What NapD's strand face asks of an antibody

The surface in question is a patch of β-strands on NapD, a bacterial chaperone for the periplasmic nitrate reductase. The strands offer small greasy side chains and one exposed tyrosine. Acidic residues line the edges, and a short stretch of helix sits to one side. The binder is an antibody Fv, a heavy-chain and a light-chain variable domain. Nothing described here has been made or tested in a lab: the structures and the binding outcomes are all computed.

Target, NapD: MIVSGVVIETLPGSADVVAARLRAVAQIAVEGSDGDCRLAAIWEGESGEALERFAEDLLAGDEQILGVFPVYVGEDEE
Starting binder, heavy chain then light chain: VH: QVQLVESGPALVKPTQTLTLTCSFSGFSLSTSGVGVSWIRQPPGKALEWLALINWRDIKLYSSSLKTRLTISKDTSKSQVVLTMTNMDPVDTATYYCARATDDLLQRYYGLDLWGRGTLVTVSS VL: QPVLTQPPSASGTPGQRVTISCSGSSSNIGRFFVSWYQQVPGTAPKLLIYGNNKRPSGVPDRFSGSKSATSASLAISGLQSEDEADYYCAAADFSLKEFRVFGGGTKLTVL

Backbone model:
């Protein structure tokens, strides 16, 4: 299992609306917001390729999401 | 005011288990973005990251040492404990605990405060 | 065998500018922010640069960091005798799944 701290960038003014939608997504937990265009989140999954696919799916499914940018990565104990 | 202190120093024999305690003050592991990491440095050699535990109880381990390491915290005692099994003379090093701080919105992560370190010697 | 490659030593005279390089790959420096640590012999490391080019409070502005592609550089302008130390770059590594990989360190001598 891989853990990554990520920044999700959104359209201006959209951060809180996007954060609300992401609460339904099991692989990611929103930890904070700048109230405008950036969300801090923790993603968990199987691999870096899984993170890339997750990011592609988010961008394809939500016009207010501009990108997903990893800040750190690590392997979980389990 | 803000500090971390490693237990020890320690002298252990090959195959024994090392237990190190990091006692810290002036900050809390319940604060968002805060963690404690262990790093070691063999004499005259480079720094090597070992493990991290953070405010969410996320535990990350060096891949090459993962099977030998266990990290835990006691937030109420302001302590983090590292256990390393099956010690070998090559594990002789100074062991540091350090505060890890992230601010993901600023795309920042760093080891911004270090303990003074503790020498662990592994010899027969 | 450090994942990040630094020259083992560097030197300069007081007042000069010195740079210390750090070479990585697309799985580490090319993807993640770089930090730099200063270690005076006999002491613990100290965070010097984070986020590629930012200084914590208390670090003089003569220290600066930069990153290009898969390489990073630490620059020290106006070199002073107290800058004599070991310097380590660090970053995460995606392929190795490491929270931090460190460079081998550069020993800076002030002549």
């Amino acid at each position: 299992m891989i853990v990554s701290g990520v920044v999700i960038e959104t359209l201006p003014g959209s951060a809180d609306v996007v954060a609300a939608r992401l609460r339904a997504v099991a692989q990611i937990a929103v930890e904070g917001s700048d109230g405008d265009c950036r969300l801090a989140a923790i993603w968990e999954g199987e691999s870096g390729e899984a993170l890339e696919r997750f990011a592609e799916d988010l961008l394809a499914g939500d016009e207010q999401i501009l990108g997903v940018f990893p800040v750190y990565v690590g392997e979980d104990e389990e | 005011q803000v500090q971390l202190v490693e237990s020890g120093p320690a002298l252990v024999k090959p195959t024994q288990t090392l237990t190190l305690t990091c006692s810290f003050s002036g900050f809390s592991l319940s604060t968002s973005g805060v963690g404690v990491s262990w790093i070691r440095q063999p004499p005259g050699k480079a720094l090597e990251w070992l493990a991290l535990i953070n405010w969410r109880d996320i535990k990350l381990y060096s891949s090459s040492l993962k099977t030998r390491l266990t990290i835990s915290k006691d937030t109420s005692k302001s302590q983090v404990v590292l256990t390393m099994t099956n010690m070998d003379p090559v594990d002789t090093a100074t062991y540091y605990c350090a505060r890890a701080t992230d601010d993901l919105l600023q795309r920042y992560y760093g080891l911004d405060l270090w303990g003074r370190g503790t020498l662990v010697t592994v010899s027969s | 065998q450090p994942v990040l490659t630094q020259p083992p030593s560097a030197s300069g005279t007081p007042g000069q500018r010195v740079t210390i390089s750090c070479s990585g790959s697309s799985s580490n420096i090319g993807r993640f922010f770089v930090s730099w640590y200063q270690q005076v012999p006999g002491t613990a490391p100290k965070l010097l640069i984070y986020g590629n080019n930012k200084r914590p409070s208390g670090v003089p502005d003569r220290f600066s960091g930069s990153k290009s592609a898969t390489s990073a550089s630490l620059a020290i302008s106006g070199l002073q005798s107290e800058d004599e130390a070991d310097y380590y770059c660090a970053a995460a590594d995606f392929s190795l799944k490491e929270f931090r990989v460190f460079g081998g360190g550069t020993k800076l001598t002030v002549l």

Residues are numbered sequentially along each chain as shown. In the starting model, heavy-chain L60 lies against target V3, G74 and D76, while heavy-chain R56 pairs with target E31. Heavy-chain L104 and L105 cover the middle of the strands, from G5 to A40 and V71. Light-chain F32 and F99 meet the strand that carries Y72, and light-chain R31 pairs with E52 on the helix. Each trial changes the best design so far, called the incumbent.

Trial 1. Light-chain D93 sits in CDR-L3, only loosely near target V73. Is light-chain D93E an upgrade over the incumbent for binding?
Result: No, the prediction is a downgrade, and the incumbent stays. E93 keeps the same acidic charge on a slightly longer side chain and is still only loosely near V73. The contacts don't explain the loss.

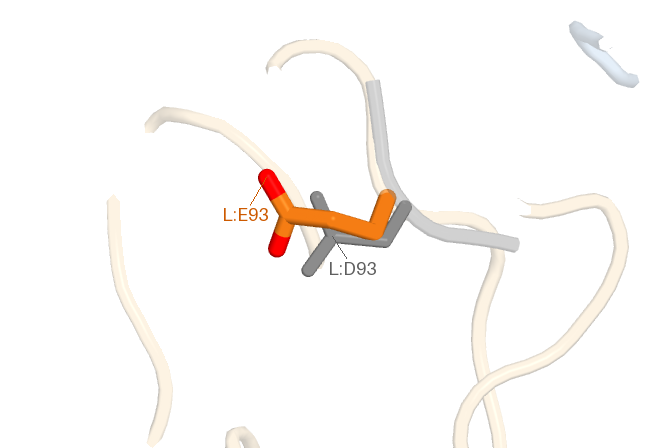
Close-up of light-chain D93E, with the old side chain in gray and the new one in orange; no target residue, which would be blue, is close enough to be drawn. Throughout, dashed lines are the polar contacts of just the one model drawn; the discussion ignores those that don't recur across predictions.

Trial 2. Three heavy-chain swaps come together: L60K, L104Y and R107M. L60 rests on target V3, G74 and D76; L104 on G5, A40, V71 and Y72; R107 on F69 and V71, with a salt bridge to E9 and target R38's like charge nearby. Classify the variant as affinity-enhancing, affinity-reducing or neutral toward NapD.
Result: Affinity-reducing by prediction, and strongly so; the incumbent stays. The model settles on no trustworthy pose, so new contacts can't be read. One likely factor is K60, which puts a charge where a greasy side chain met V3.

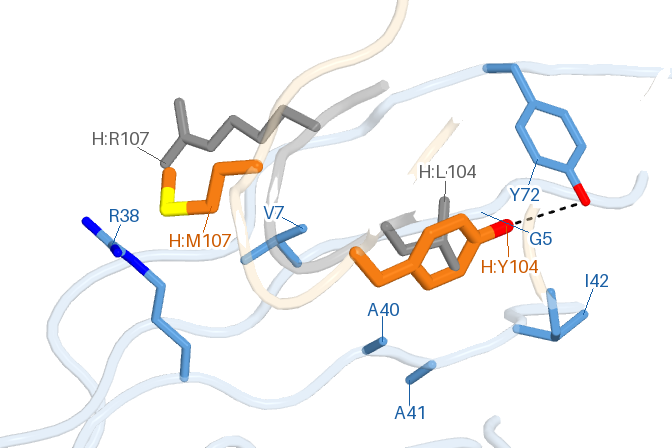
Close-up of heavy-chain L104Y and R107M near target G5, V7, R38, A40, A41, I42 and Y72.

Trial 3. The heavy-chain swaps are N54W and R56H, both in CDR-H2. N54 is only near target Y72, while R56 packs against E31 and forms a salt bridge with it. Does N54W+R56H reduce binding to the target?
Result: Yes, the model expects a large reduction, and the incumbent is kept. The variant's pose is too uncertain to interpret. Histidine is mostly uncharged at neutral pH, so a weaker pairing with E31 may contribute, though W54 could matter as much.

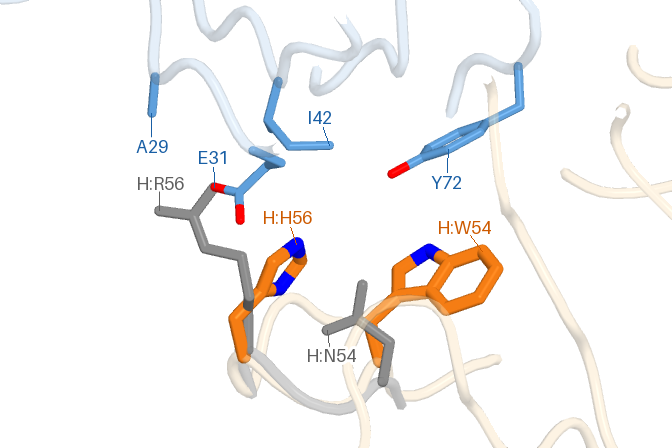
Close-up of heavy-chain R56H and N54W, with the variant laid onto the earlier design's pose, near target A29, E31, I42 and Y72.

Trial 4. The swaps are heavy-chain L105E and L111F with light-chain F94I. L105 packs on target S33, D34, R38, L39 and A40, and its backbone hydrogen-bonds to R38. L111 has no steady contact, and F94 rests on G48. Assuming this variant were built, would it beat the incumbent at binding?
Result: Probably not; the two are predicted to be about even, so the incumbent stays. E105 and F111 hold no steady contact, while I94 touches G48 and V73. Heavy-chain L104 leaves G5 and V71 for S33 and D34, R107 loses its salt bridge with E9, and S32 gains a hydrogen bond to E31's backbone. These gains and losses may roughly cancel.

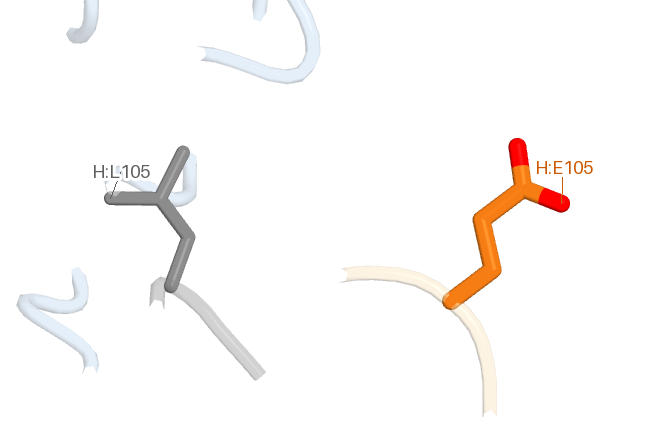
Close-up of heavy-chain L105E, with the old binder laid onto the new pose; no target residue is close enough to be drawn.

Trial 5. The heavy-chain swaps are D102R, L104G and L105Q, all in CDR-H3. D102 is loosely near target Y72, L104 packs on G5, A40, V71 and Y72, and L105 covers S33 to A40. Does the variant show enhanced affinity over the incumbent?
Result: No, affinity is predicted to be greatly diminished, and the incumbent remains. No reliable pose emerges. Glycine has no side chain to cover the greasy strand residues that L104 met, a plausible part of the loss, but the three swaps can't be separated.

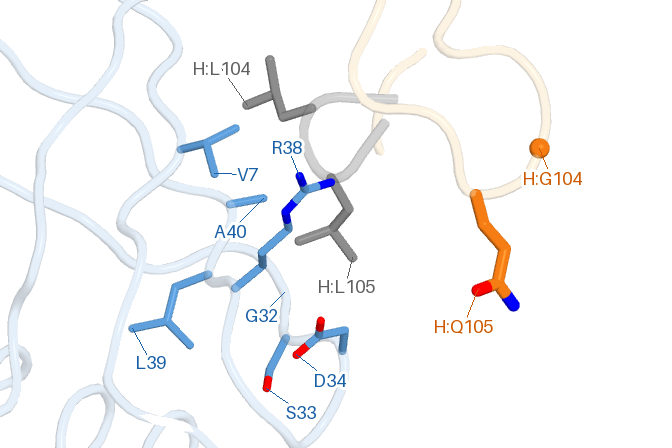
Close-up of heavy-chain L105Q and L104G, with the variant laid onto the earlier design's pose, near target V7, G32, S33, D34, R38, L39 and A40.

Trial 6. The swaps are heavy-chain L60F with light-chain K97R and F99L. L60 packs on target V3, G74 and D76, K97 on I2 and E75, and F99 on Y72. Is this combination an upgrade over the incumbent for binding?
Result: No, it's a steep downgrade by prediction, and the incumbent holds its place. The modelled pose can't be trusted, so the new contacts are unknown. Leucine at 99 is smaller and not aromatic, which may weaken the packing on Y72; the other two swaps may also contribute.

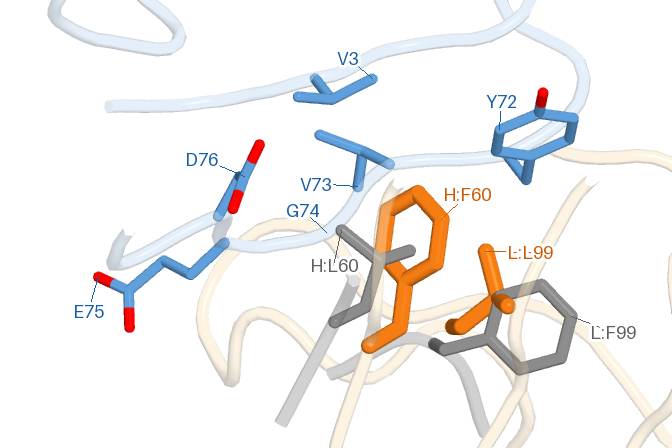
Close-up of heavy-chain L60F and light-chain F99L near target V3, Y72, V73, G74, E75 and D76.

Trial 7. Three light-chain swaps come together: F32L, A92I and F99Q. F32 lies along target P70, V71, Y72 and V73, A92 is loosely near V73, and F99 packs on Y72. Classify the variant as affinity-enhancing, affinity-reducing or neutral.
Result: Affinity-reducing, with a large predicted loss; the incumbent carries on. Again the model commits to no clear pose. Both phenylalanines give way to side chains that are smaller or more polar, so less greasy packing on the Y72 strand is a reasonable suspicion.

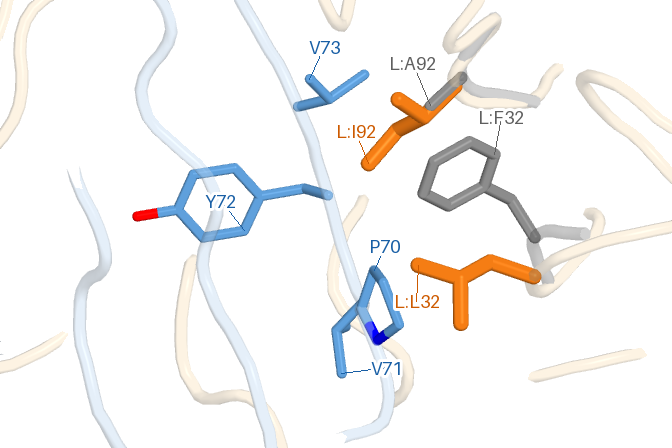
Close-up of light-chain F32L and A92I, with the variant laid onto the earlier design's pose, near target P70, V71, Y72 and V73.

Trial 8. Heavy-chain L104V is a single swap in CDR-H3. L104 packs on target G5, A40, V71 and Y72. Does L104V reduce binding to the target?
Result: Yes, a reduction is predicted, and the incumbent stays. V104 keeps only A40. Heavy-chain W55 picks up I42, but Y109 lets go of Y72. Valine is greasy too, yet smaller than leucine, and probably covers too little here.

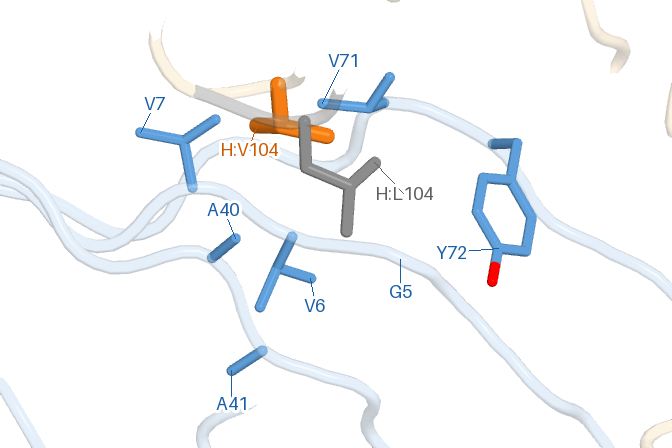
Close-up of heavy-chain L104V near target G5, V6, V7, A40, A41, V71 and Y72.

Trial 9. Light-chain K97F is a single swap in CDR-L3. K97 packs on target I2 and E75. Assuming the variant were built, would it beat the incumbent at binding NapD?
Result: Probably not; it is predicted to fall far short, so the incumbent is unchanged. The variant's pose is unreliable. Phenylalanine could still meet I2, but it has no positive charge to offer acidic E75, which may be the cost.

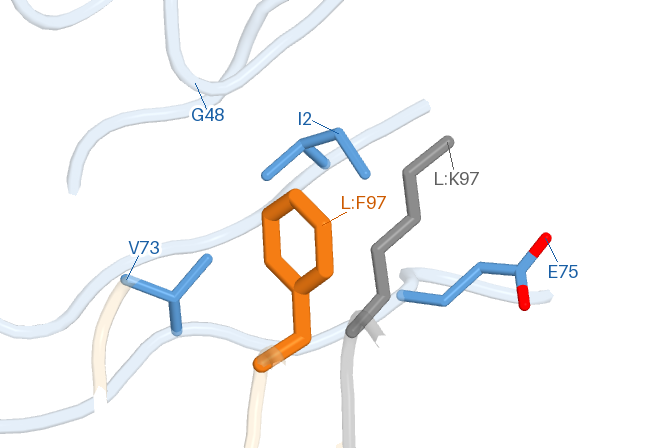
Close-up of light-chain K97F near target I2, G48, V73 and E75.

Trial 10. The swaps are heavy-chain Y109V and light-chain A92Y. Y109 packs on target Y72, and A92 is loosely near V73. Does the variant show enhanced affinity over the incumbent?
Result: No, the computed affinity is much diminished, and the incumbent stays. No dependable pose is available. Valine is far smaller than tyrosine and may reach Y72 poorly, but the bulk added at position 92 is an equally open explanation.

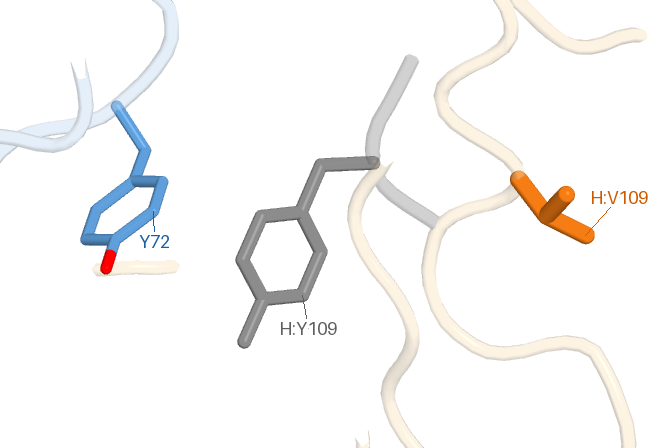
Close-up of heavy-chain Y109V, with the variant laid onto the earlier design's pose, near target Y72.

Trial 11. The heavy-chain swaps are D102I and Q106E, both in CDR-H3. D102 is only loosely near target Y72, and Q106 has no steady contact. Is D102I+Q106E an upgrade over the incumbent for binding?
Result: Yes, it's a predicted upgrade, and this variant becomes the new incumbent. I102 now packs on Y72, and heavy-chain Y108 gains V71. R107 loses E9 and F69, Y109 loses Y72, and E106 touches nothing steadily. A greasy side chain probably suits Y72 better than a charged one, though the two swaps aren't separated.

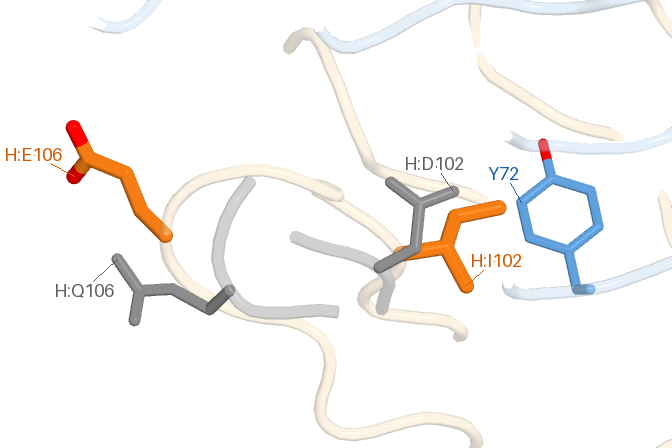
Close-up of heavy-chain D102I and Q106E near target Y72.

Trial 12. The heavy-chain swaps are R56K and K59W, in CDR-H2. R56 packs on target E31 and forms a salt bridge with it; K59 hovers near the acidic E75, D76 and E77. Classify the variant as affinity-enhancing, affinity-reducing or neutral.
Result: Affinity-reducing, and by a wide predicted margin; the incumbent stays. K56 keeps the salt bridge, but W59 is only near E75. The pose shifts, and heavy-chain L60 loses V3, Y61 its backbone pairing with E75, and Y108 its contact with V71. Tryptophan's lack of charge beside three acids may matter.

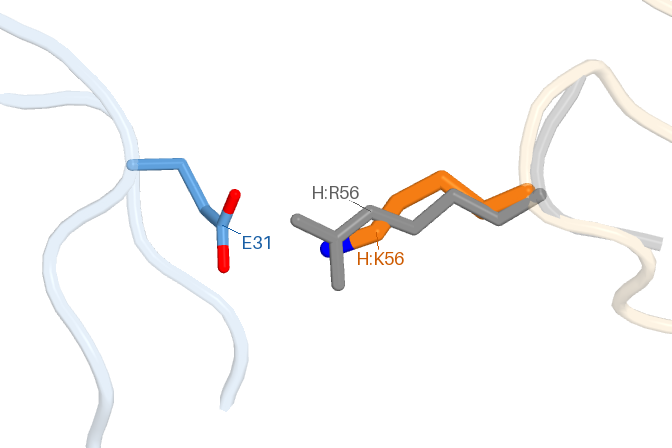
Close-up of heavy-chain R56K, with the old binder laid onto the new pose, near target E31.

Trial 13. The heavy-chain swaps are L105F and Y108A. L105 packs on target G32, S33, R38, L39 and A40, with a backbone hydrogen bond to R38; Y108 packs on V71 and Y72. Does L105F+Y108A reduce binding to the target?
Result: No, binding is predicted to hold about level, so the incumbent is retained. F105 keeps every contact L105 had. A108 is barely near V71, but heavy-chain R107 gains F69 and V71, and Y109 gains V71. Those neighbors may make up for the lost tyrosine.

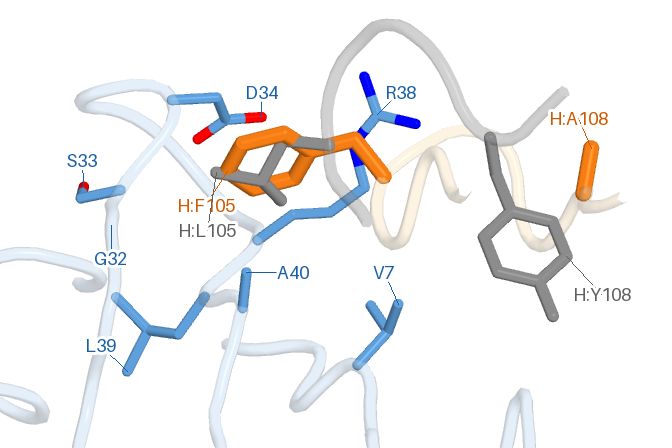
Close-up of heavy-chain L105F and Y108A near target V7, G32, S33, D34, R38, L39 and A40.

Trial 14. Heavy-chain G110S is a single swap in CDR-H3, at a position with no steady target contact. Assuming the variant were built, would it beat the incumbent at binding NapD?
Result: Most likely, yes, says the prediction, and G110S joins the incumbent. S110 itself still touches nothing steadily. Around it, heavy-chain E106 forms a salt bridge with target R38, and R107 gains V7 and a salt bridge with E9, while Y108 loses V71. The benefit seems indirect, perhaps through these new charge pairs.

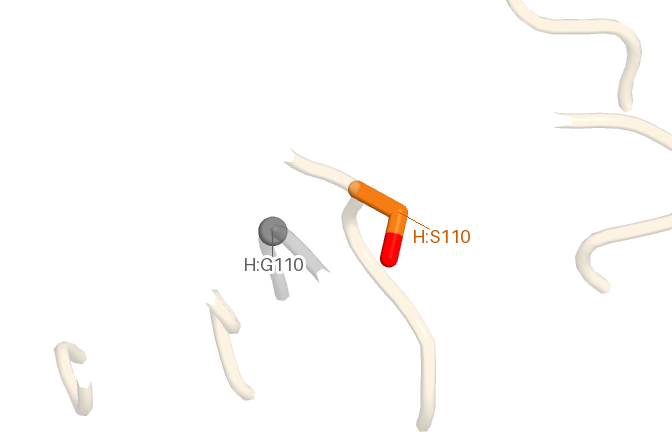
Close-up of heavy-chain G110S; no target residue is close enough to be drawn.

Trial 15. The swaps are heavy-chain R107G and Y109L with light-chain F94I. R107 packs on target V7, F69 and V71 and pairs with E9; Y109 packs on V71 and Y72; F94 packs on G48 and L51. Does the variant show enhanced affinity over the incumbent?
Result: Yes, enhanced affinity is predicted, and all three swaps are carried forward. G107 is barely near V71, L109 keeps Y72, and I94 meets G48 and V73. On balance contacts are lost, so they don't explain the gain, and no single swap can claim it.

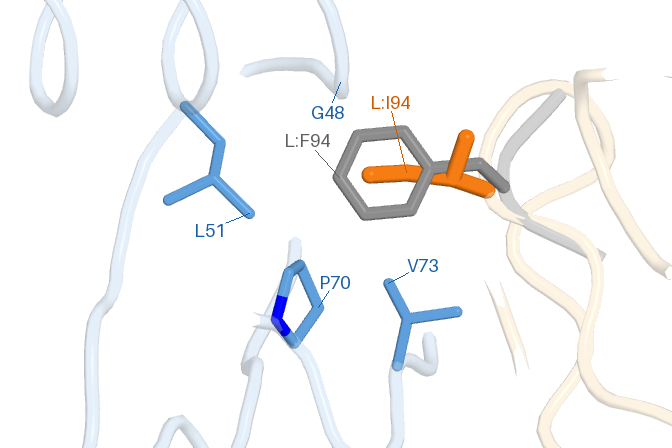
Close-up of light-chain F94I near target G48, L51, P70 and V73.

Trial 16. The swaps are heavy-chain L105R and light-chain R31S. L105 packs on target S33, R38, L39 and A40, and R31 forms a salt bridge with E52. Is L105R+R31S an upgrade over the incumbent for binding?
Result: No, it's a severe predicted downgrade, and the incumbent stays. R105 packs on D34, with a backbone hydrogen bond to R38, and S31 touches nothing steadily. Heavy-chain W55 gains I42, but Y61, S63 and K66 all lose contacts with E75. Uncharged serine can't replace the salt bridge to E52, one likely cost among several.

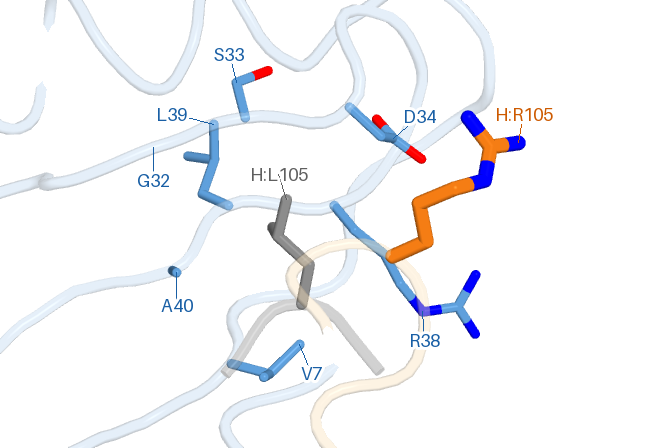
Close-up of heavy-chain L105R near target V7, G32, S33, D34, R38, L39 and A40.

Trial 17. Heavy-chain L60Q is a single swap in CDR-H2. L60 packs on target V3, Y72 and G74. Classify L60Q as affinity-enhancing, affinity-reducing or neutral.
Result: Affinity-reducing, with a large predicted drop; the incumbent stays. Q60 keeps Y72 and G74 but loses V3, and nearby heavy-chain K66 loses its hydrogen bond to D76's backbone and its packing on E77. A polar side chain is probably a poor partner for V3.

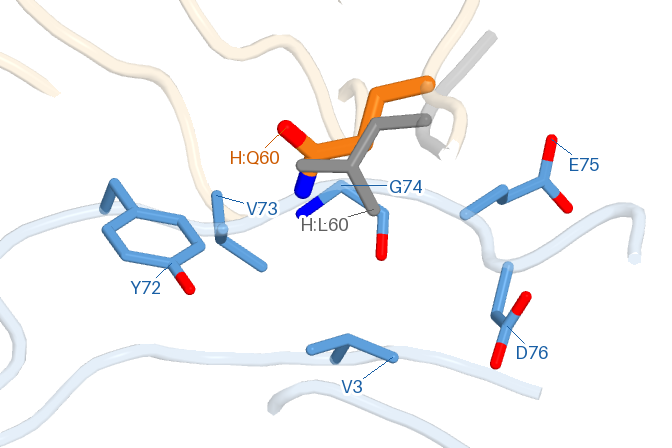
Close-up of heavy-chain L60Q near target V3, Y72, V73, G74, E75 and D76.

Trial 18. The heavy-chain swaps are L60D and Y61R. L60 packs on target V3, Y72 and G74; Y61 packs on E77 and pairs backbone to backbone with E75. Does L60D+Y61R reduce binding to the target?
Result: Yes, a large reduction is predicted, and the incumbent stands. R61 gains a salt bridge with E77, and R56, K59 and L105 each add a contact. But D60 keeps only G74, S63 loses E75, and K66 loses D76 and E77. An acid at position 60, close to the target's own acids, is a likely liability.

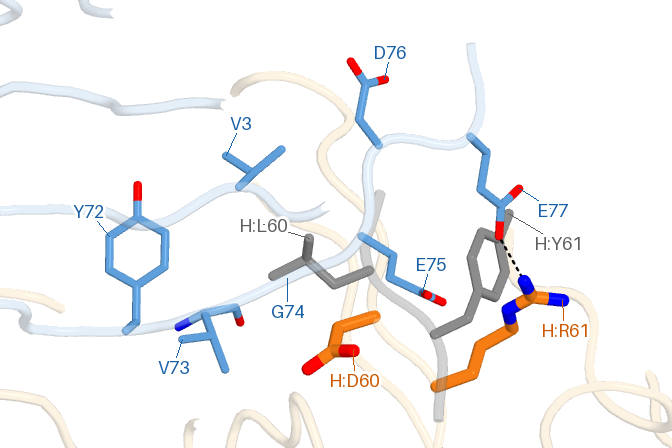
Close-up of heavy-chain L60D and Y61R near target V3, Y72, V73, G74, E75, D76 and E77.

The best design overall is the one from trial 15. It differs from the start by heavy-chain D102I, Q106E, R107G, Y109L and G110S and light-chain F94I, and it is predicted to bind far better than the start.

Final binder, heavy chain then light chain: VH: QVQLVESGPALVKPTQTLTLTCSFSGFSLSTSGVGVSWIRQPPGKALEWLALINWRDIKLYSSSLKTRLTISKDTSKSQVVLTMTNMDPVDTATYYCARATIDLLEGYLSLDLWGRGTLVTVSS VL: QPVLTQPPSASGTPGQRVTISCSGSSSNIGRFFVSWYQQVPGTAPKLLIYGNNKRPSGVPDRFSGSKSATSASLAISGLQSEDEADYYCAAADISLKEFRVFGGGTKLTVL

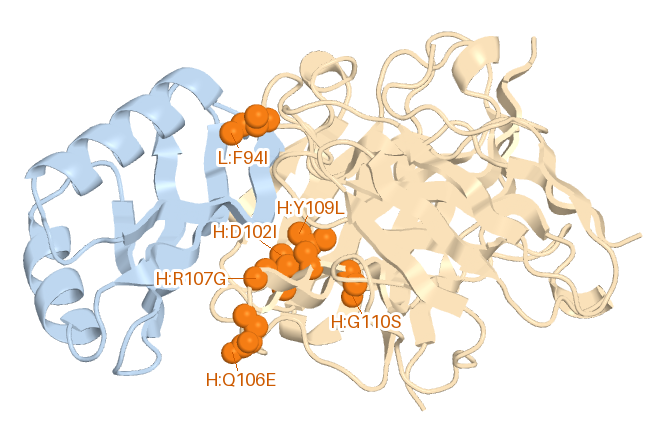
The whole final complex, with the target in pale blue, the binder in pale orange, and the side chains that differ from the start as orange spheres.

What this target wants from a binder, as far as the predictions go, is grease over the strands and positive charge at the acidic edges. Heavy-chain position 60 favors leucine: glutamine alone costs a lot, and lysine, phenylalanine and aspartate all sit in variants that fall far. Position 104 also favors leucine, since even valine is a step down. Position 105 is less clear, with phenylalanine and even glutamate appearing in variants that hold level, but glutamine and arginine in ones that fall far.

Around target Y72, the predictions favor isoleucine at heavy-chain 102 and accept leucine at 109, and they favor keeping light-chain F32 and F99, though none of these was tested alone. Light-chain 94 takes isoleucine without visible harm.

For charge, keep light-chain K97 near E75, where phenylalanine alone does badly. Keeping heavy-chain R56 opposite E31 and light-chain R31 opposite E52 also looks wise, though their replacements always came with other swaps. Heavy-chain E106 can pair with target R38, and serine at 110 helps without touching the target. Above all, avoid polar or acidic side chains at heavy-chain 60, and don't judge a swap by its contact list alone: D93E changes no listed contact of its own and is still predicted to be worse.